Designing a nanobody against a bacterial DNA ligase

The target is an ATP-dependent DNA ligase from bacteria, possibly a single domain of the full protein. The site is a patch of strands bordered by loops, mixing hydrophobic side chains with charged ones.

Target sequence: MKNLEEYNKKRDFEQTAEPEGKIKSSKGKLKFVVQRHAASRLHYDFRLEMDGVLKSWAVPKGPSLNPADKRLGMMVEDHPFDYRTFEGSIPEGNYGAGEVEIWDEGTYEPLNKVSGRTDDQTMQQELKSGSVKIIMHGKKLKGEFALVKIKNAEDGNPWLLIKHKDEFAADHYDAEENTDPDSKVSEYLRAKKKVVAAAGKKRR

Starting nanobody: EVQLVESGGGLVQAGGSLRLSCVASGITLGGNLLAWYRQPPGNERDWVATIFDDQTLYADSVKGRFTVSRDNAKNTLYLQMNSLEPEDTATYYCWDDKNKIWGQGTLVTVSS

Backbone model:
Amino acid sequence: MKNLEEYNKKRDFEQTAEPEGKIKSSKGKLKFVVQRHAASRLHYDFRLEMDGVLKSWAVPKGPSLNPADKRLGMMVEDHPFDYRTFEGSIPEGNYGAGEVEIWDEGTYEPLNKVSGRTDDQTMQQELKSGSVKIIMHGKKLKGEFALVKIKNAEDGNPWLLIKHKDEFAADHYDAEENTDPDSKVSEYLRAKKKVVAAAGKKRR
Amino acid sequence: EVQLVESGGGLVQAGGSLRLSCVASGITLGGNLLAWYRQPPGNERDWVATIFDDQTLYADSVKGRFTVSRDNAKNTLYLQMNSLEPEDTATYYCWDDKNKIWGQGTLVTVSS
């Protein structure tokens, strides 16, 4: 059984619009999504369809197309496949309260195909090994990427998200600079800044 | 010789604070990926926090209460622990991922 139990435990589906945890696989190429999430801190959720769920990493600085950047990411609980289309508010008092938007989406595939295995099976094996190498087919993220677990063979959640050098690489990349300034999350963050600034003025 | 030495542990009341230090010798910590782990009595070693360049990550159990930092001039990694709870009782270890070395550990005991 896929491990959506933690996802379901953290949420009250009477109080959030997030989808209930159900196992579901795409019929074609594996999907990915990157969601920009303004919670207590702004971060990017990097999610890969694998084994009927979204394997997920929270990446505080977001993905980079610069091969010199190594982006720290924390592997978090699996998310249901249908979460890949979620955008909107998570009300205060709930896990991850704040605003969520899709930053990038598309398909992905193993960098190294293995004869006799599906792409999904190959990705599951690479995840278990702590070294996931993929080709991204997104609107923003294209080409070769790797996710590398920091402490080999041990339990632990810190990983590095790394762009490999290819025709899609850039010399400088900041995910925030590649975001719609009028998006709902951007508006949410500006509104939060106004509240903090007003509170600071009252205290002075 | 190459080693990491933790210090700053001890006995503290619940709600109190401690600052742990991890001093490196024989290597330079620099911008290395560095981490704190802890081993509660009779349990496995659990990840606590990671710092890499200007990036930090925290385990959910310590988020908002613990802060990892480093001082490259002193070749030292720090863990500031606030609002300590009895569940934080453990031996705390630092880890340098580049050199694949652990420190010897420092015991933190949080009494109720």
């Amino acid at each position: 059984m896929k491990n959506l139990e933690e996802y379901n435990k953290k949420r009250d589906f009477e109080q959030t619009a997030e989808p209930e945890g159900k196992i579901k696989s795409s019929k074609g190429k594996l999907k990915f999504v990157v969601q920009r999430h303004a919670a207590s801190r702004l971060h990017y959720d990097f999610r890969l369809e694998m084994d009927g769920v979204l394997k997920s990493w929270a990446v505080p600085k977001g993905p980079s197309l610069n091969p010199a950047d190594k982006r720290l990411g924390m592997m978090v609980e699996d998310h249901p496949f249908d979460y890949r289309t979620f955008e909107g508010s998570i009300p205060e008092g709930n896990y991850g309260a704040g605003e969520v938007e899709i930053w990038d989406e598309g398909t992905y595939e193993p960098l190294n195909k293995v004869s006799g295995r599906t792409d999904d099976q190959t990705m599951q094996q690479e995840l278990k090994s702590g070294s996931v190498k993929i080709i991204m087919h997104g609107k923003k993220l294209k080409g070769e990427f790797a996710l590398v677990k920091i402490k080999n063979a041990e339990d632990g959640n810190p990983w590095l998200l790394i762009k490999h050098k290819d025709e899609f690489a850039a010399d400088h990349y900041d995910a925030e600079e590649n975001t719609d300034p009028d998006s709902k999350v951007s508006e949410y963050l500006r509104a939060k800044k106004k509240v903090v600034a007003a509170a600071g003025k009252k205290r002075r | 010789e190459v080693q990491l030495v933790e210090s700053g542990g001890g006995l503290v009341q619940a709600g109190g604070s401690l600052r742990l230090s991890c001093v490196a010798s024989g290597i330079t910590l620099g911008g290395n990926l560095l981490a704190w782990y802890r081993q509660p009595p009779g349990n496995e070693r659990d990840w606590v926090a990671t710092i890499f360049d200007d990036q930090t990550l925290y385990a959910d159990s310590v988020k908002g209460r613990f802060t990892v930092s480093r001082d490259n001039a002193k070749n030292t990694l720090y863990l500031q622990m606030n609002s300590l709870e009895p569940e934080d009782t453990a031996t705390y270890y630092c880890w340098d991922d580049k050199n694949k070395i652990w420190g010897q550990g420092t015991l933190v005991t949080v009494s109720s």

Residues are numbered sequentially along each chain, with no antibody scheme. Nothing here is measured: both the structures and the outcomes are computed predictions.

At the start, binder L33 in CDR1 rests on target I150 and L160, and framework W47 on target M74, N157 and P158. CDR2 supplies most of the remaining contacts, around target K61 and the stretch from K70 to M74. Each trial modifies the working design, meaning the best one so far.

Trial 1. The L33P and D54V form is predicted to perform far worse against the target than the working design. No reliable pose emerges, so the old contacts are our only guide. Proline may disturb the way binder position 33 meets target I150 and L160, and valine cannot reproduce binder D54's salt bridge to target K61. Either could be responsible.

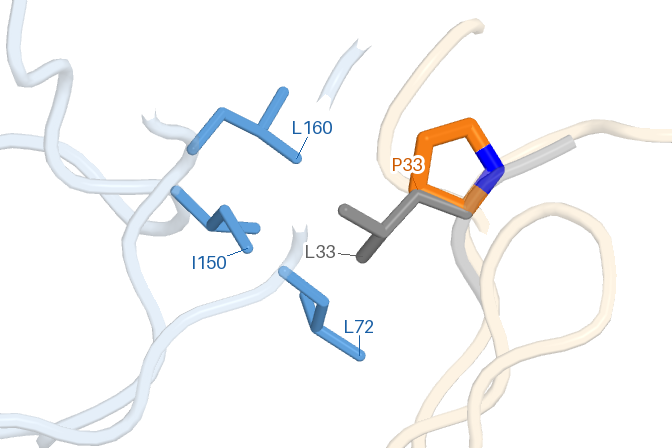
L33P overlaid on the earlier pose near target L72, I150 and L160, with the old side chain gray, the new one orange and target residues blue. In every panel, a dashed line is a polar contact in that particular model; only those that persist from model to model count as bonds in the text.

Trial 2. L57Y with K100W likely makes a much looser binder. The model cannot place it with confidence. Binder L57, in CDR2, lies against target P60, L72, G73 and M74, where tyrosine may be too bulky. Binder K100, in CDR3, has no stable contact to lose, but tryptophan there could still share the blame.

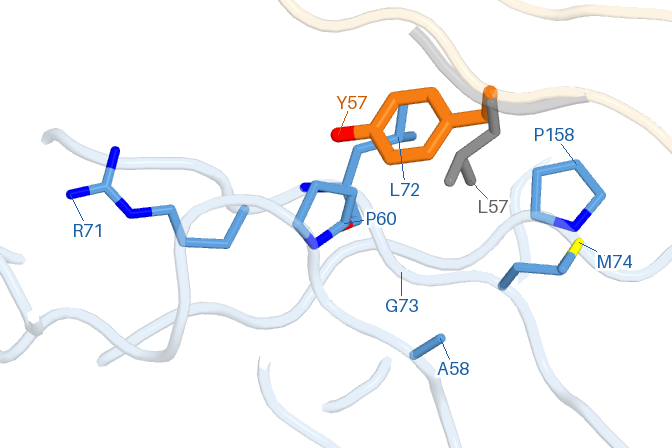
L57Y laid onto the earlier pose, near target P60, L72, G73 and M74.

Trial 3. With L33F and F52Y applied, binding is presumably much reduced. The variant has no dependable pose. Binder L33 and F52 both lean on target L160, with F52 also meeting target K70. A ring at one position and an added hydroxyl at the other may crowd this shared surface.

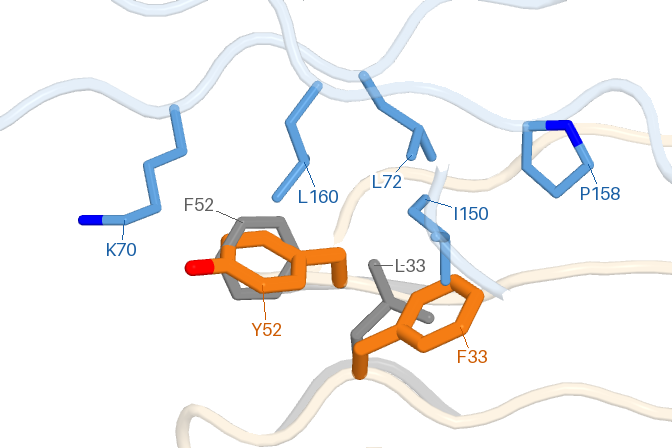
F52Y and L33F on the earlier pose, around target K70, I150 and L160.

Trial 4. Once L57F is introduced, the predicted interaction weakens sharply. No convincing pose is found, and this time a single replacement is the cause. Phenylalanine is hydrophobic like leucine, so the trouble between target P60 and M74 is probably size or shape. That could account for trial 2 as well.

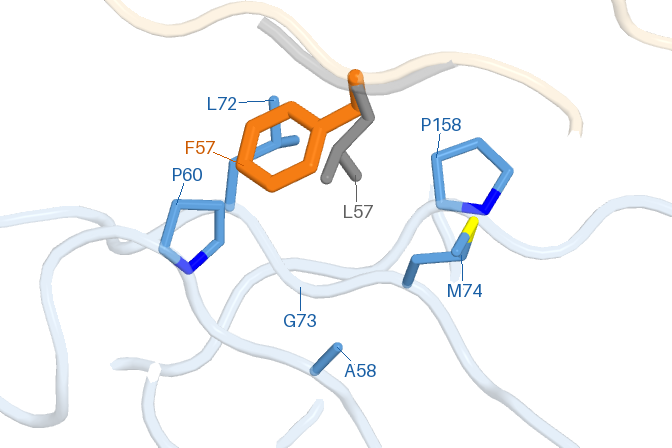
L57F overlaid on the earlier pose, beside target P60, L72 and M74.

Trial 5. Introducing D97S raises the binder's predicted affinity. The CDR3 aspartate only grazes target I150 and K151, and serine makes no lasting contact, so the contacts do not explain the gain. Shedding a negative charge near a loop that carries target E154 and D155 may help. D97S joins the working design.

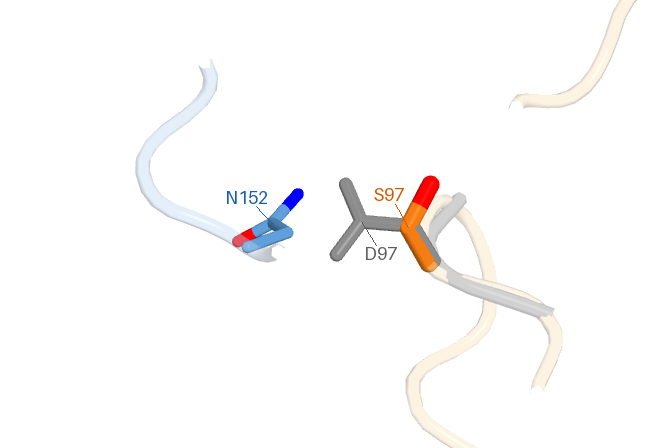
D97S near target N152, with the old binder laid onto the new pose.

Trial 6. The Y58N form performs better than the working design in the model. The CDR2 tyrosine lies against target R41, whereas asparagine has no persistent partner. Binder T56 gains a hydrogen bond to that arginine as binder T67 loses one, and binder Y37 lets go of target E154. Removing the ring may let the surfaces settle differently, though the net benefit is hard to trace. Y58N is kept.

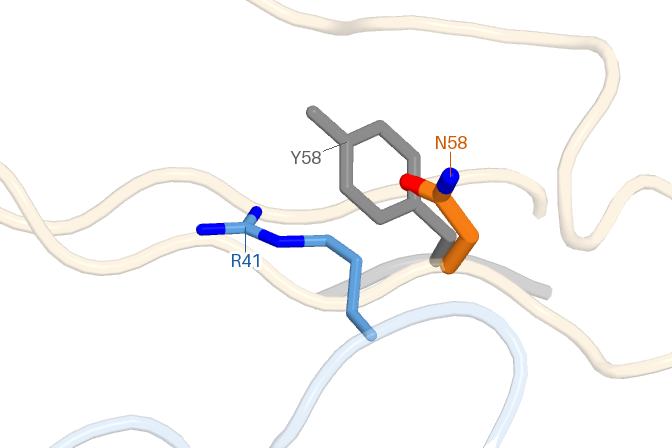
Y58N beside target R41.

Trial 7. L34N with T50P likely makes a much tighter binder. Binder position 34, in CDR1, has no regular target contact before or after. In CDR2, T50 by now touches only target M74, while proline covers both L72 and M74, a plausible fit for its nonpolar ring.

In the framework, binder Y37 gains a hydrogen bond to target D155 and W47 settles against target N157. The gain comes despite binder D46 nearing the like-charged target D155, and despite the loss of the binder T56 bond to target R41 and the binder D60 salt bridge to target K10. Both replacements go forward, and neither can claim sole credit.

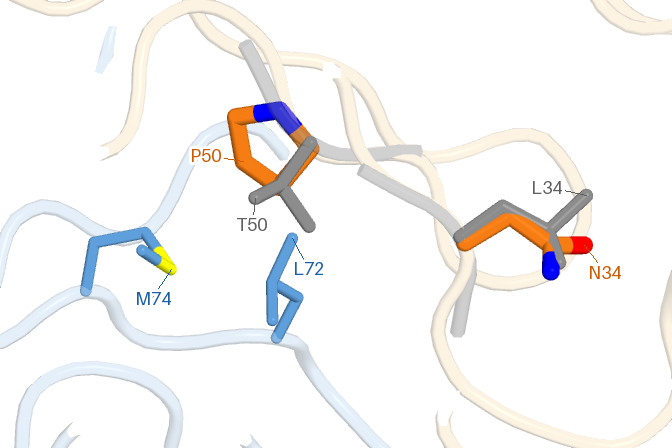
T50P and L34N, shown with target L72 and M74.

Trial 8. With L57K applied, binding is presumably reduced. Lysine keeps target M74 but trades P60 for A58, and binder P50 slips off target L72. The salt bridge from binder D60 to target K10 returns without making up the difference. A flexible, charged side chain seems to fill this hydrophobic spot less well than leucine.

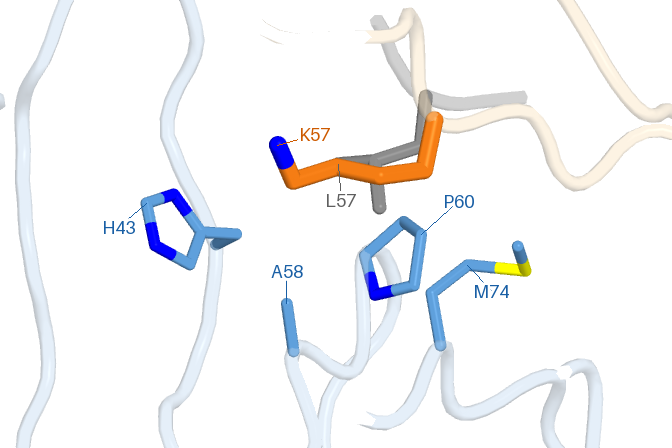
L57K among target H43, A58, P60 and M74.

Trial 9. Once S97Y is introduced, the modelled interaction weakens. In the current pose, binder S97 sits against target N152 and hydrogen-bonds to it through its own backbone. Tyrosine keeps that bond and reaches target I150, A153 and P158, but binder W95 loses target E154. The extra bulk may push this target loop and CDR3 out of register.

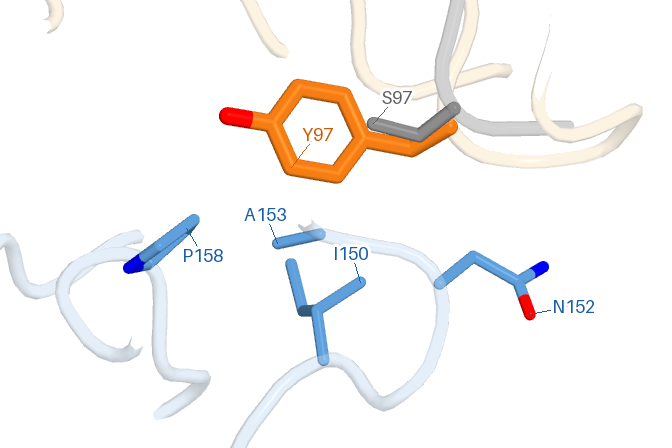
S97Y with target I150, N152, A153 and P158.

Trial 10. Introducing P50T and L57P greatly lowers the predicted affinity. The pose becomes uncertain. The pair removes the binder proline that covers target L72 and M74 and the binder leucine that covers target P60 and M74. A new proline at 57 may also distort the CDR2 backbone, and these effects cannot be separated.

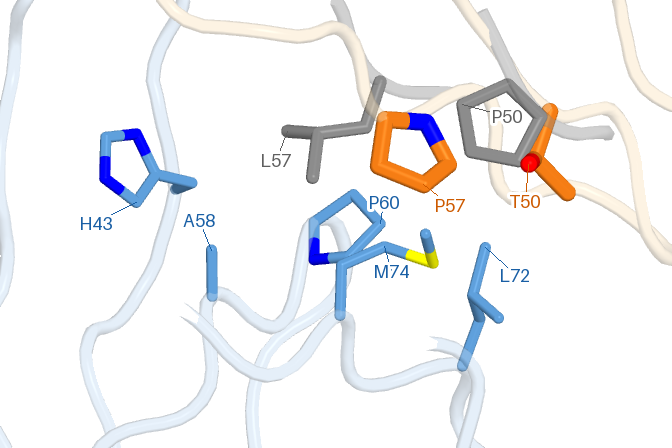
L57P and P50T laid onto the earlier pose, near target P60, L72 and M74.

Trial 11. The F52L and S97D form is expected to perform worse than the working design. Binder F52 spans target K70, L72 and L160, but leucine reaches only L72. Aspartate at binder 97 touches target I150 and gives up the contact and backbone bond with N152. Both losses could matter, and a new bond from binder K100 to the backbone of target K151 does not offset them.

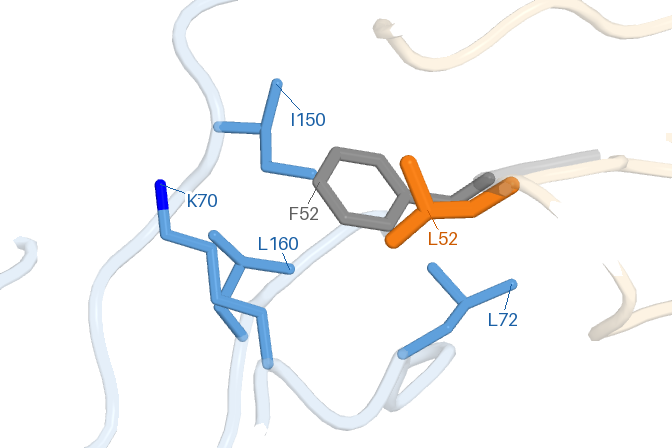
F52L near target K70, L72 and L160.

Trial 12. L57P with S97R likely makes a far looser binder. There is no trustworthy pose to inspect. Proline again displaces the binder leucine lying on target P60 and M74, while a long arginine takes over serine's place beside target N152. Since L57P also appears in trial 10, this says little about arginine itself.

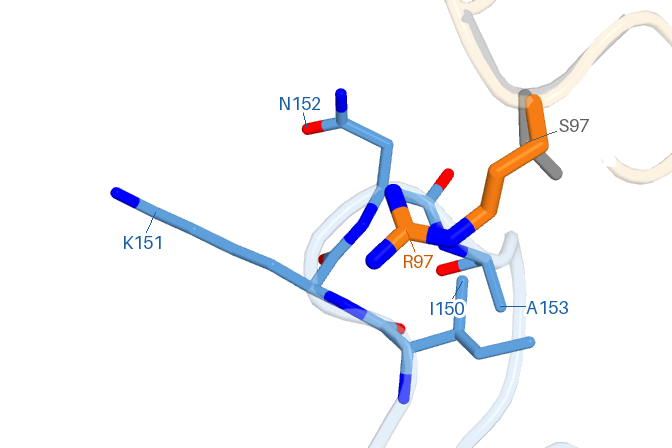
S97R overlaid on the earlier pose, beside target I150, K151, N152 and A153.

Trial 13. With Q55M applied, binding is presumably much reduced. Methionine rests on target K61, R71 and L72 just as the CDR2 glutamine does, but the hydrogen bonds to the backbone of target K70 and L72 vanish. Binder W95 also loses target E154. Filling the space is apparently not enough where the target exposes polar backbone groups.

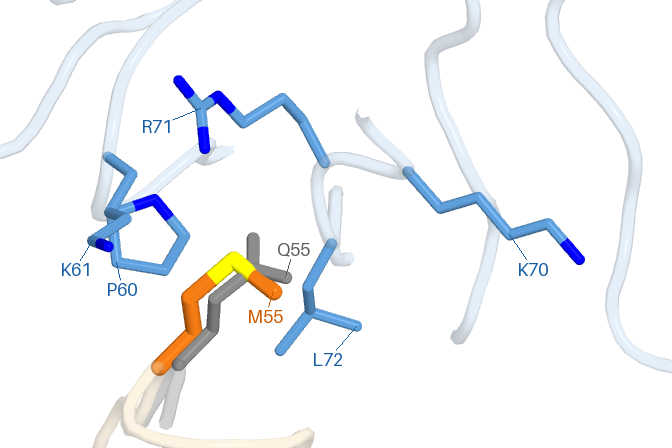
Q55M with target K61, K70, R71 and L72.

Trial 14. Once P50T and T56I are introduced, the predicted interaction weakens greatly. Threonine at binder 50 holds target L72 but drops M74. Isoleucine at binder 56 presses on target R41, which the old threonine only brushes. The binder Y37 bond to target D155 and the binder W47 contact with target N157, both gained in trial 7, disappear. This is consistent with proline supporting the pose, although T56I may contribute.

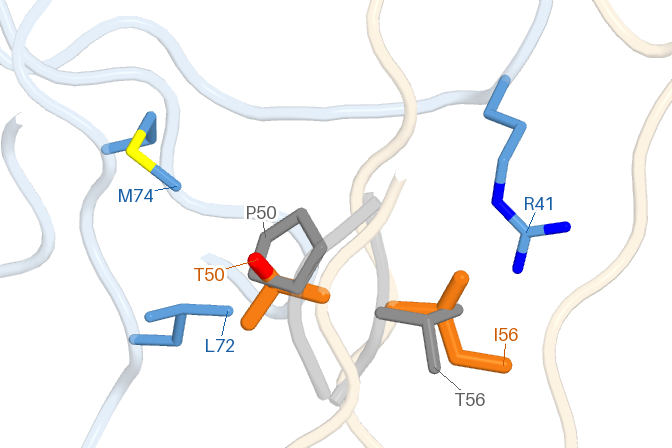
P50T and T56I with target R41, L72 and M74.

Trial 15. Introducing N32Q and P50V lowers the expected affinity. In CDR1, the longer glutamine firms up a marginal contact with target I150 and bonds to the backbone of target K151. Valine at binder 50 keeps target M74 but misses L72, and binder Y37 and W47 again lose target D155 and N157. That repeated pattern makes the missing proline a suspect without isolating it.

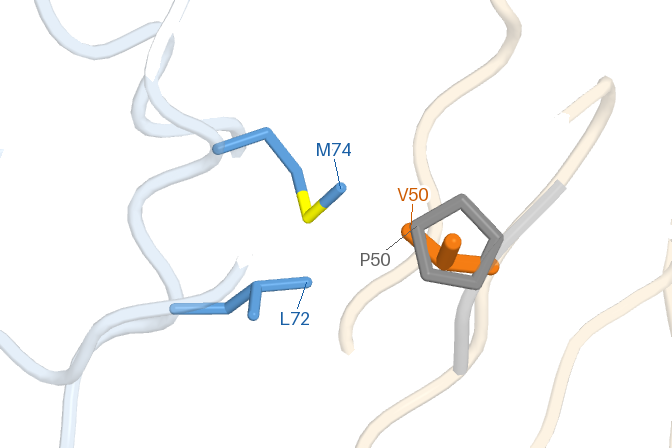
P50V beside target L72 and M74.

Trial 16. The K98S form is predicted to perform on a par with the working design. Lysine and serine alike only skim target N152, so length and charge seem to matter little at this CDR3 position. The working design keeps its lysine.

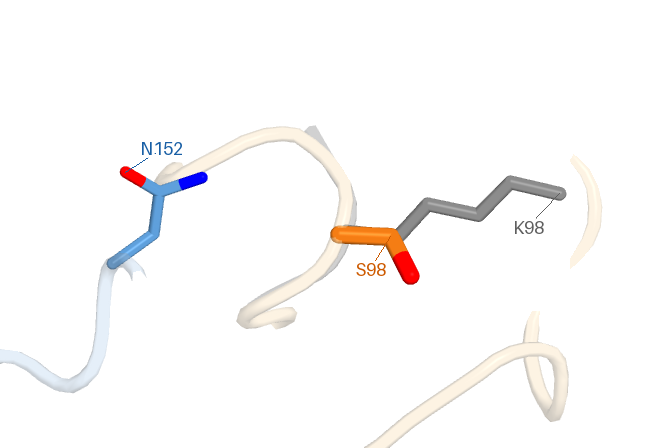
K98S near target N152.

Trial 17. Q55E likely makes a looser binder. Glutamate preserves the packing on target K61, R71 and L72 and the bond to the L72 backbone, but loses the bond to the K70 backbone. Binder W95 also shifts from target E154 to N152. A carboxylate can accept hydrogen bonds but cannot donate them as glutamine's amide does, which may explain why it falls between glutamine and methionine.

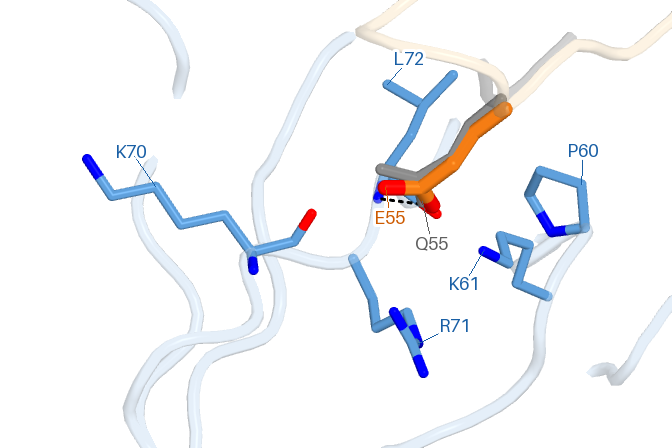
Q55E with target K61, K70, R71 and L72.

Trial 18. With F52V applied, binding is presumably far weaker. Valine keeps target L72 but cannot reach K70 or L160, and the pose shifts. Binder Y37 loses its bond to target D155, W47 leaves target N157, and G64 loses its backbone bond to target S40. The phenyl ring appears to help seat the whole nanobody.

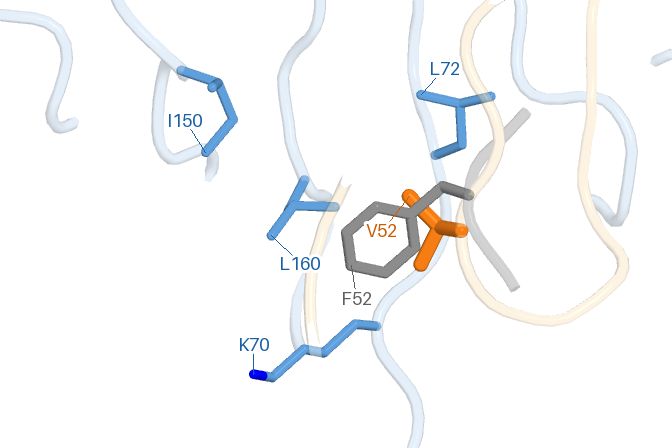
F52V near target K70, L72 and L160.

The best design overall is the one from trial 7. It carries L34N, T50P, Y58N and D97S, has a confidently modelled interface, and is predicted to bind far better than the starting nanobody.

Final sequence: EVQLVESGGGLVQAGGSLRLSCVASGITLGGNLNAWYRQPPGNERDWVAPIFDDQTLNADSVKGRFTVSRDNAKNTLYLQMNSLEPEDTATYYCWDSKNKIWGQGTLVTVSS

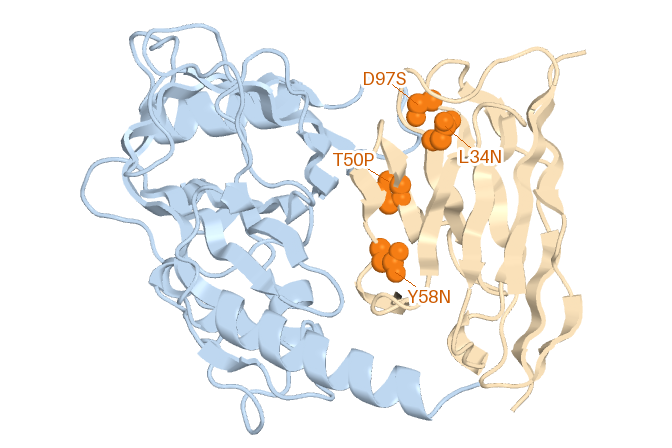
The final complex, with the target pale blue, the binder pale orange and the side chains that differ from the start as orange spheres.

For this target, the predictions favor a closely fitted CDR2. That means phenylalanine at binder 52 across target K70, L72 and L160, glutamine at 55 to bond with the target backbone, and leucine at 57 against target P60 and M74. Proline at binder 50, over target L72 and M74, is favored too, though it is never tested alone and arrives with N34. Binder L33 on target I150 and D54 paired with target K61 remain in place, with weaker evidence because they are only replaced together with other residues.

Around that core, the predictions prefer a small, neutral serine at binder 97 and asparagine over tyrosine at 58, while 98 tolerates lysine or serine. The framework contributes too, with binder Y37 and W102 on the acidic loop at target E154 and D155, and W47 on target M74 and N157. The changes to avoid are a ring or a lysine at binder 57, a smaller side chain at 52, loss of the amide at 55, and tyrosine or aspartate at 97, even when they add new contacts.